The target is the SlyX protein from an unclassified Pseudomonas.

Target sequence: MNTPAAVATPAELSAADQQRVIDELDRLLADIAHLLQRFEDYGLQAQLKDDYLALHELQAKALLQRQAHALPAAPAQQKLSIGPYQ

Starting nanobody, numbered sequentially along the chain: QVQLQESGGGLVQAGGSLRLSCAASGSISSINLMGWYRQAPGKLRELVAAIVKPGSTLYADSVKGRFTISRDNAKNTVYLQMNSLKAEDTAVYYCNAIRVTPKDLWNYWGQGTQVTVSS

Here is the predicted structure of the unmutated complex.
């Protein structure tokens, strides 16, 4: 479920629920990265400029939300695997 | 791997300016989000400013108009120009970089640089 307008803030979620949101954001981020790769592989950035920029904006928002759910944990330099595509 | 090294922190009087630098060990052209967070004693780390692909900038409301984030791809460096500094800007400032591919996400942090604003 995408979050409805009245969903609880990140500070009100349990650690397990925080991780579940992070996992869903990582699934979204993987899909966006795949689509952006396809745009770049086929050279569509100019032809579909509005879509390309919208995907980058969505990626940026998802990354910032991911970080907001992760920040109460100690910061670390780490590689995180995005879940596999189906 | 990308390693991040912050510099430019220090002690400054209120109303003064500082420029923070974050040098990356690899090319930053592939980085999807690069920015600055800060953490004051007893507080959670908070976003200050970010540059996101393909070039948009974002700022916390508390720093808009006073801070400017920029990058120099040739030097693999991101800067935070901090003007009109206030006591509440006192914090450790951390550089952050995130790279995303269809298969992986890398979230890099620097070690931090102290900024202290005296009245």
């Amino acid at each position: 479920m995408n979050t409805p307008a009245a969903v609880a803030t990140p500070a009100e979620l349990s650690a397990a629920d925080q991780q579940r949101v992070i996992d869903e954001l990582d699934r979204l981020l993987a899909d966006i990265a795949h689509l952006l790769q396809r745009f770049e592989d086929y050279g569509l950035q100019a032809q579909l400029k509005d879509d390309y920029l919208a995907l980058h904006e969505l990626q940026a928002k998802a990354l910032l939300q991911r970080q907001a759910h992760a920040l109460p944990a100690a910061p670390a330099q780490q590689k995180l695997s995005i879940g596999p595509y189906q | 791997q990308v390693q991040l090294q912050e510099s430019g922190g220090g002690l400054v009087q209120a109303g003064g300016s500082l420029r923070l630098s974050c040098a990356a060990s690899g090319s930053i052209s592939s980085i999807n989000l690069m920015g600055w967070y800060r953490q004051a004693p007893g507080k959670l780390r908070e976003l200050v400013a970010a540059i996101v692909k393909p070039g948009s900038t974002l700022y916390a409301d508390s720093v808009k108009g006073r801070f400017t984030i920029s990058r120099d791809n040739a030097k693999n460096t991101v800067y935070l120009q901090m003007n009109s500094l206030k006591a509440e800007d006192t914090a450790v400032y951390y550089c952050n970089a995130i790279r995303v591919t269809p298969k992986d996400l890398w979230n890099y942090w620097g070690q931090g640089t102290q900024v202290t604003v005296s009245s």

The structures and effects described here are model-based predictions, not experimental measurements.

Q: I only have budget for mutants predicted to improve binding. Does V100Y qualify?

A: It doesn't; predicted binding goes down. The binder's Val100, in CDR3, rests against target Leu63. Tyrosine keeps that contact, reaches target Leu29 and hydrogen-bonds to the backbone of Ala30. However, binder Asn32, Tyr37 and Pro102 lose packing, suggesting that the ring fits at its neighbours' expense.

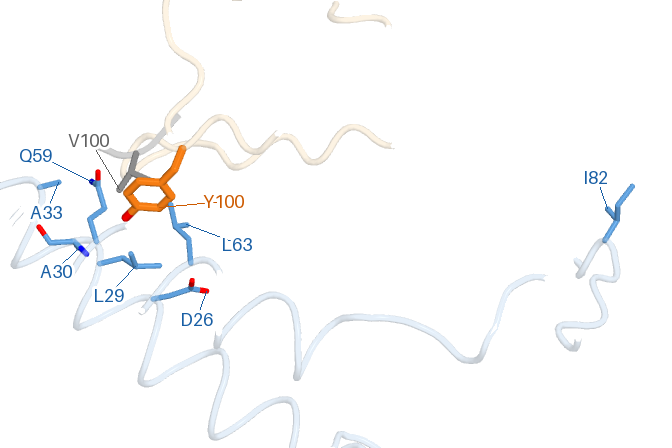
V100Y near target Leu29, Ala30 and Leu63, with the old side chain gray, the new one orange and target residues blue. Only one of the repeated predictions is pictured each time, with dashes for its possible hydrogen bonds; the discussion ignores those that don't recur across predictions.

Q: True or false: relative to the running best, P54E is predicted to favor binding.

A: True. In CDR2, glutamate lies against target Leu53 and His56, just as proline did. Binder Leu44 gains contact with target Pro72, while binder Lys53 eases off His56. These small changes do not clearly explain the gain. P54E is carried forward.

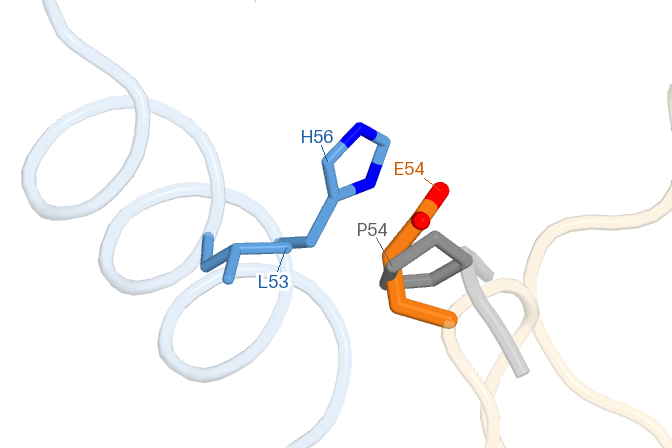
P54E beside target Leu53 and His56.

Q: Is I98H worth synthesizing if my goal is tighter predicted binding?

A: Probably not; computed binding looks unchanged. This CDR3 position sits against target Leu63 with either side chain, so it appears to tolerate a polar ring. Contacts elsewhere come and go, and the running best keeps Ile98.

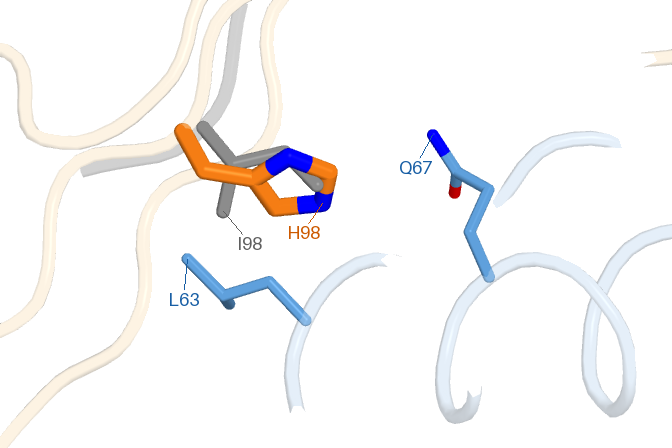
I98H with target Leu63 and Gln67.

Q: My budget covers only predicted improvements. Does W106D qualify?

A: It doesn't; predicted binding drops sharply. The binder's Trp106, in CDR3, lies against Lys79 on a target strand. Aspartate makes no lasting contact, despite a charge that could suit lysine. The binder shifts, and its Lys103 and Leu105 lose their backbone hydrogen bonds to target Ile82 and Leu80. The tryptophan may help hold CDR3 along this stretch.

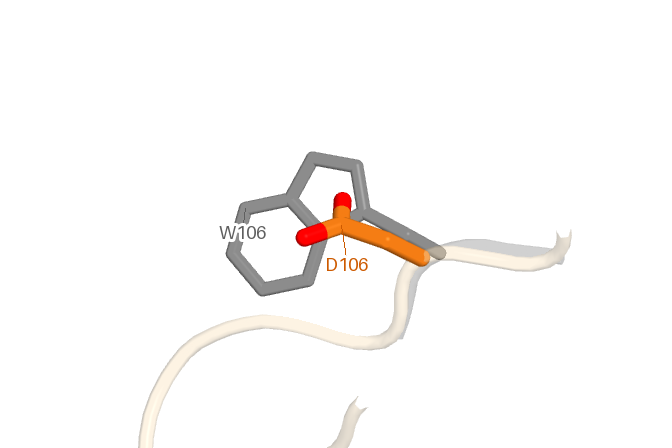
W106D, with the old binder laid onto the new pose and no target residue close enough to draw.

Q: True or false: L58F+I98H+W106D is expected to bind better than the running best.

A: False; it is predicted to disfavor binding. In CDR2, Leu58 meets only target Leu64, whereas phenylalanine also covers Ala60, Lys61, Ile82 and Gly83. Binder His98 adds a hydrogen bond to target Gln67, but Asp106 again finds no stable partner and the binder moves. The setback is milder than with W106D alone, so the other mutations may compensate in part, though their shares cannot be separated.

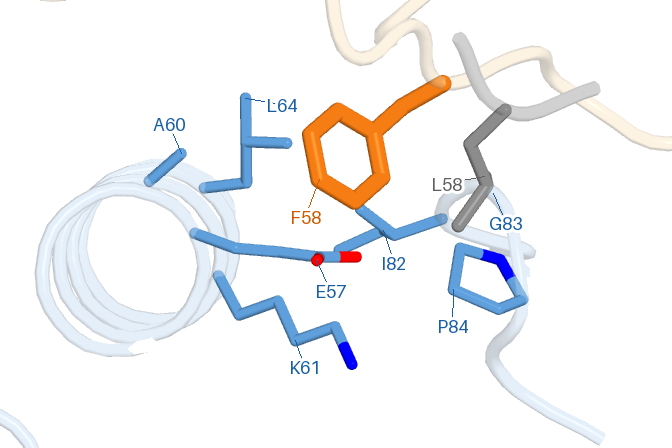
L58F with target Ala60, Lys61, Leu64, Ile82 and Gly83.

Q: Going by the predictions, is W106Q worth making for tighter binding?

A: No, it is expected to bind far worse. Glutamine also fails to hold target Lys79, and binder Pro102 and Trp109 lose contact with target Tyr85 and Ala76. Since a neutral replacement suffers too, the likely problem is the missing aromatic surface, which can lie along lysine's hydrocarbon stem.

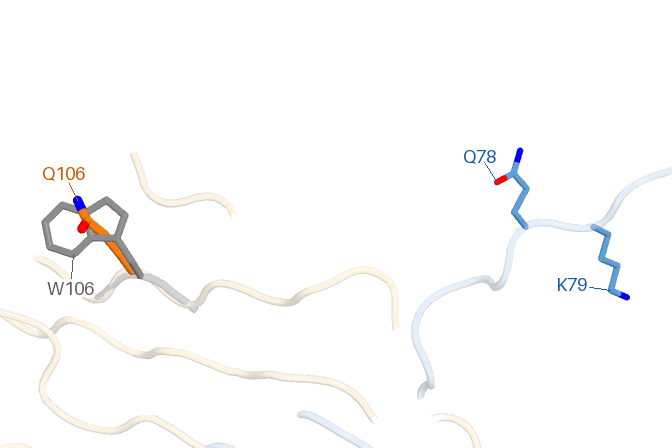
W106Q near target Gln78 and Lys79.

Q: I can only fund predicted gains. Does N96Q+K103M+N107F qualify?

A: It doesn't; computed binding falls steeply. Of these CDR3 residues, Gln96 retains the hydrogen bond to target Gln67, and Met103 adds contact with target Gly83 and Pro84. Phe107 spreads over target Arg66, Gln67, Gln78 and Leu80 but gives up asparagine's hydrogen bond to Gln67. Framework residues Tyr37, Leu44 and Arg45 also lose contacts. Crowding around Gln67 is plausible, but no single mutation can be blamed.

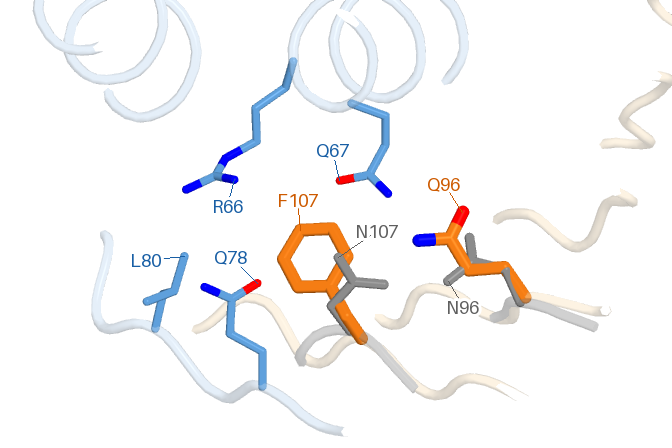
N107F and N96Q with target Arg66, Gln67, Gln78 and Leu80.

Q: True or false: in the model, K53R+S56D+T101G favors binding over the running best.

A: False; it strongly disfavors predicted binding. In CDR2, Ser56 hydrogen-bonds to target Glu57. Aspartate loses that bond and may be repelled by the like charge. Binder Arg53 drops lysine's faint contact with target His56. In CDR3, Thr101 grazes target Ala30, Ala33 and Ile82, while glycine brushes only Ala33 and may loosen the loop. Any of these could contribute.

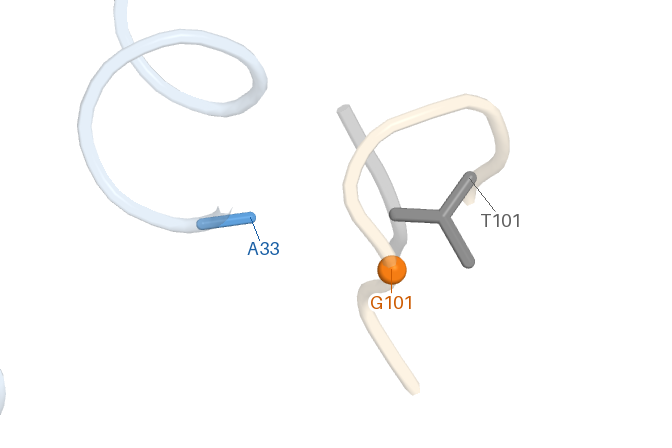
T101G beside target Ala33.

Q: Is N96R+D104E+N107D worth synthesizing for better predicted affinity?

A: No, it is predicted to bind much worse, and no reliable placement emerges. In the running best, CDR3's Asn96 and Asn107 hydrogen-bond to target Gln67, and Asp104 touches target Lys79. Swapping the small neutral amides for charges may upset that bonding, but the new contacts are unknown.

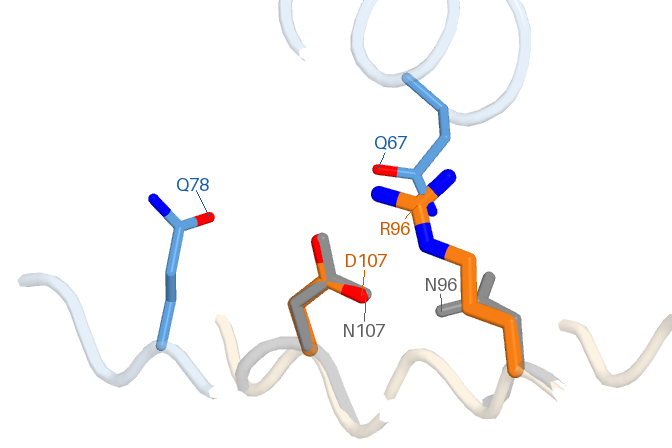
N107D and N96R near target Gln67 and Gln78, with the mutant laid onto the earlier design's pose.

Q: With money only for predicted improvements, does L33E+E54L+L105N qualify?

A: It doesn't; expected binding plunges, and the docking is uncertain. In the running best, CDR1's Leu33 rests on target Leu63 and Leu64, Glu54 on target Leu53 and His56, and CDR3's Leu105 on target Arg66 and Ile82. Making these leucines polar plausibly costs hydrophobic packing, though each mutation's part is unresolved.

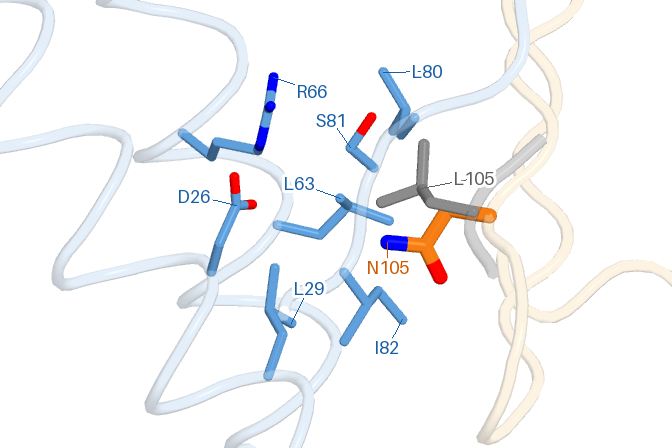
L105N with target Leu63, Arg66, Leu80 and Ile82.

Q: True or false: V100L is predicted to improve on the running best's binding.

A: False; it is expected to weaken binding greatly. Binder Val100 now leans on target Gln59. Leucine keeps that contact and adds target Leu29, Ala33 and Ile82, while binder Trp109 loses target Ala76. The contacts alone do not explain so large a drop. Together with V100Y, it suggests that this site prefers a compact side chain.

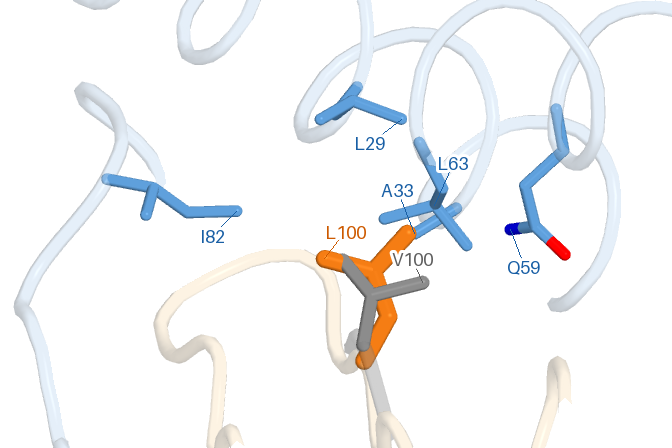
V100L among target Leu29, Ala33, Gln59 and Ile82.

Q: Do the predictions make L33A+P102M+D104W worth synthesizing for tighter binding?

A: No, predicted binding is far worse, with no trustworthy arrangement of the complex. Alanine shortens the binder side chain that covered target Leu63 and Leu64. Methionine replaces a rigid CDR3 proline that lay against target Ala33, His34 and Tyr85, and tryptophan adds bulk where Asp104 met target Lys79. Lost packing and altered loop shape are both possible causes.

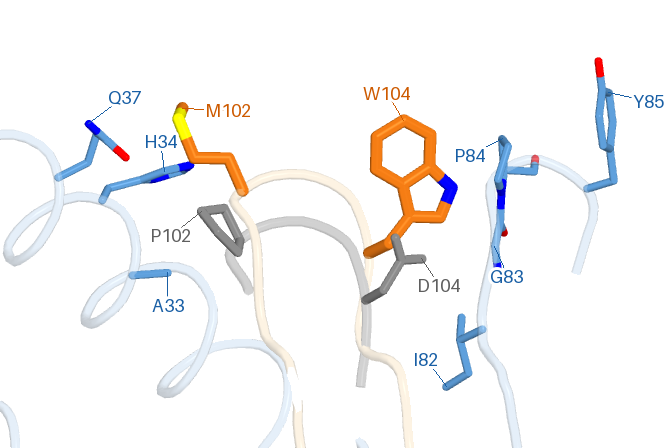
P102M and D104W with target Ala33, His34, Ile82 and Tyr85.

Q: I can afford only mutants with better computed binding. Does L105I qualify?

A: It doesn't; predicted binding goes down a long way. Binder Leu105 nestles against target Arg66 and Ile82, and its backbone bonds to target Leu80. Isoleucine keeps Arg66 but meets target Asp26 and Leu29 instead of Ile82, and the backbone bond disappears. Hydrophobicity alone seems insufficient: branching next to the backbone may spoil the fit.

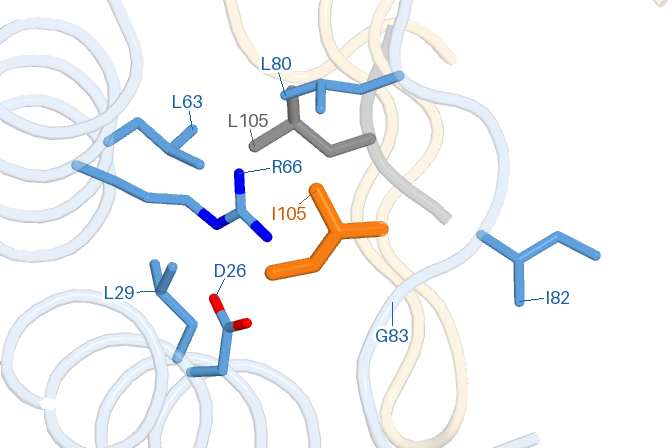
L105I with target Asp26, Leu29, Arg66, Leu80 and Ile82.

Q: True or false: against the running best, S56I+L105I+N107M is modelled as favoring binding.

A: False; predicted binding is much weaker. Binder Ile56 trades serine's hydrogen bond for packing on target Leu53, Glu57 and Tyr85. Ile105 again lacks the bond to target Leu80, Met107 loses the bonds to target Gln67 and Gln78, and the binder shifts. L105I is damaging alone, so the cost of the other mutations is unclear.

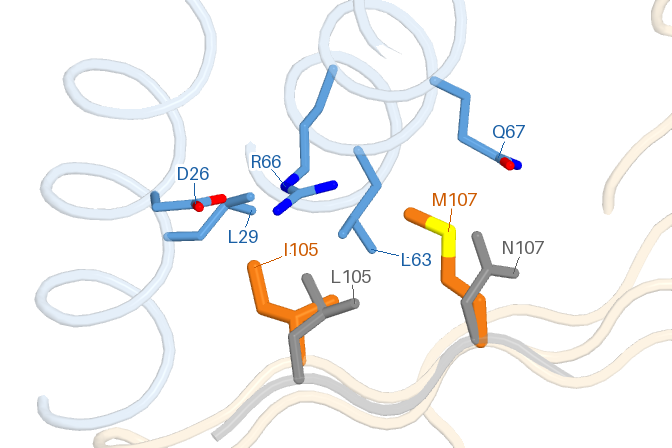
L105I and N107M near target Leu63, Arg66 and Gln67, with the old binder laid onto the new pose.

Q: Is K103D worth making if I want tighter predicted binding?

A: Probably not; modelled binding is about the same. This CDR3 residue bonds to target Ile82 through its backbone, which may be why reversing its charge matters little. Aspartate adds a backbone bond to target Gly83, while binder Pro102 loses target Tyr85. The running best keeps Lys103.

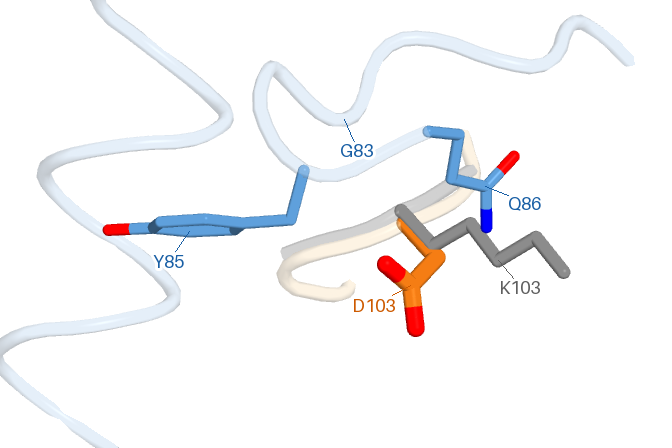
K103D near target Gly83, Tyr85 and Gln86.

Q: I only have budget for predicted gains in binding. Does M34I+E54V+L58F qualify?

A: It qualifies; predicted binding goes up, and these mutations are kept. Position 34 in CDR1 has no persistent target contact before or after. Binder Val54 meets target Leu53 and His56 as glutamate did, and binder Val52 now touches His56 too. Phe58 extends leucine's contact with target Leu64 to Ala60 and Lys61. Broader coverage of this helix may help, but none of these mutations is tested alone.

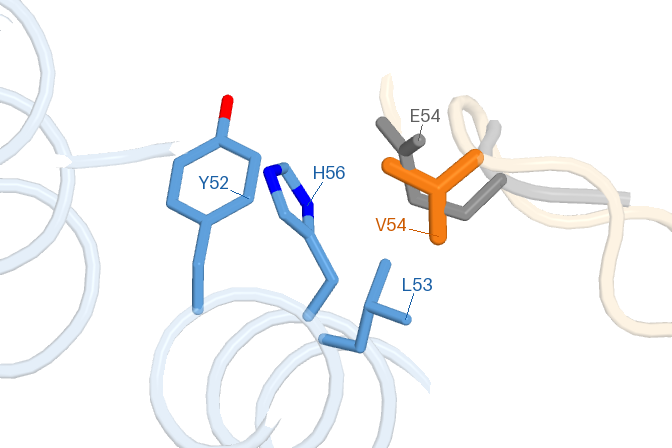
E54V with target Tyr52, Leu53 and His56.

This mutant is the best overall. It differs from the start by M34I+P54V+L58F, has a confidently modelled interface and is predicted to bind far better.

Final sequence: QVQLQESGGGLVQAGGSLRLSCAASGSISSINLIGWYRQAPGKLRELVAAIVKVGSTFYADSVKGRFTISRDNAKNTVYLQMNSLKAEDTAVYYCNAIRVTPKDLWNYWGQGTQVTVSS

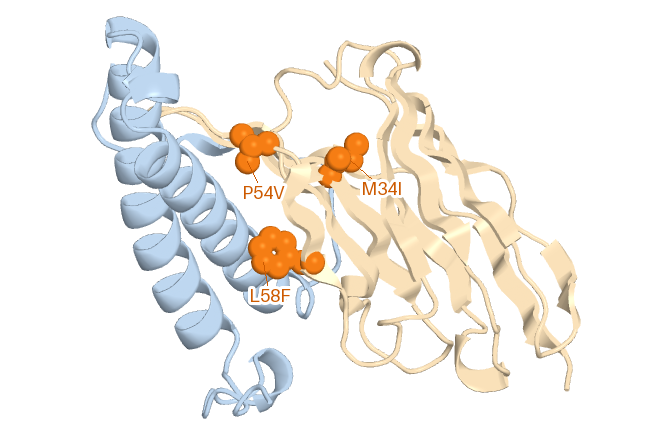
The final complex, with the target pale blue, the binder pale orange and side chains that differ from the start as orange spheres.

The predictions favor a binder whose CDR3 runs along target residues 78 to 82, held by backbone hydrogen bonds. The clearest side-chain preferences are binder Trp106 against target Lys79, Leu105 against target Arg66 and Ile82, and a compact Val100 near target Gln59. Avoid small polar residues at 106, isoleucine at 105 and larger residues at 100, even when they add contacts.

On evidence from combined mutations only, the predictions also favor hydrophobic cover of the target helix, with binder Leu33 on Leu63 and Leu64, and Phe58 on Ala60, Lys61 and Leu64. They likewise favor keeping Pro102 and the small neutral hydrogen-bonding residues: Asn96 and Asn107 facing target Gln67, and Ser56 facing target Glu57. Binder positions 54, 98 and 103 appear more forgiving of changes in chemistry.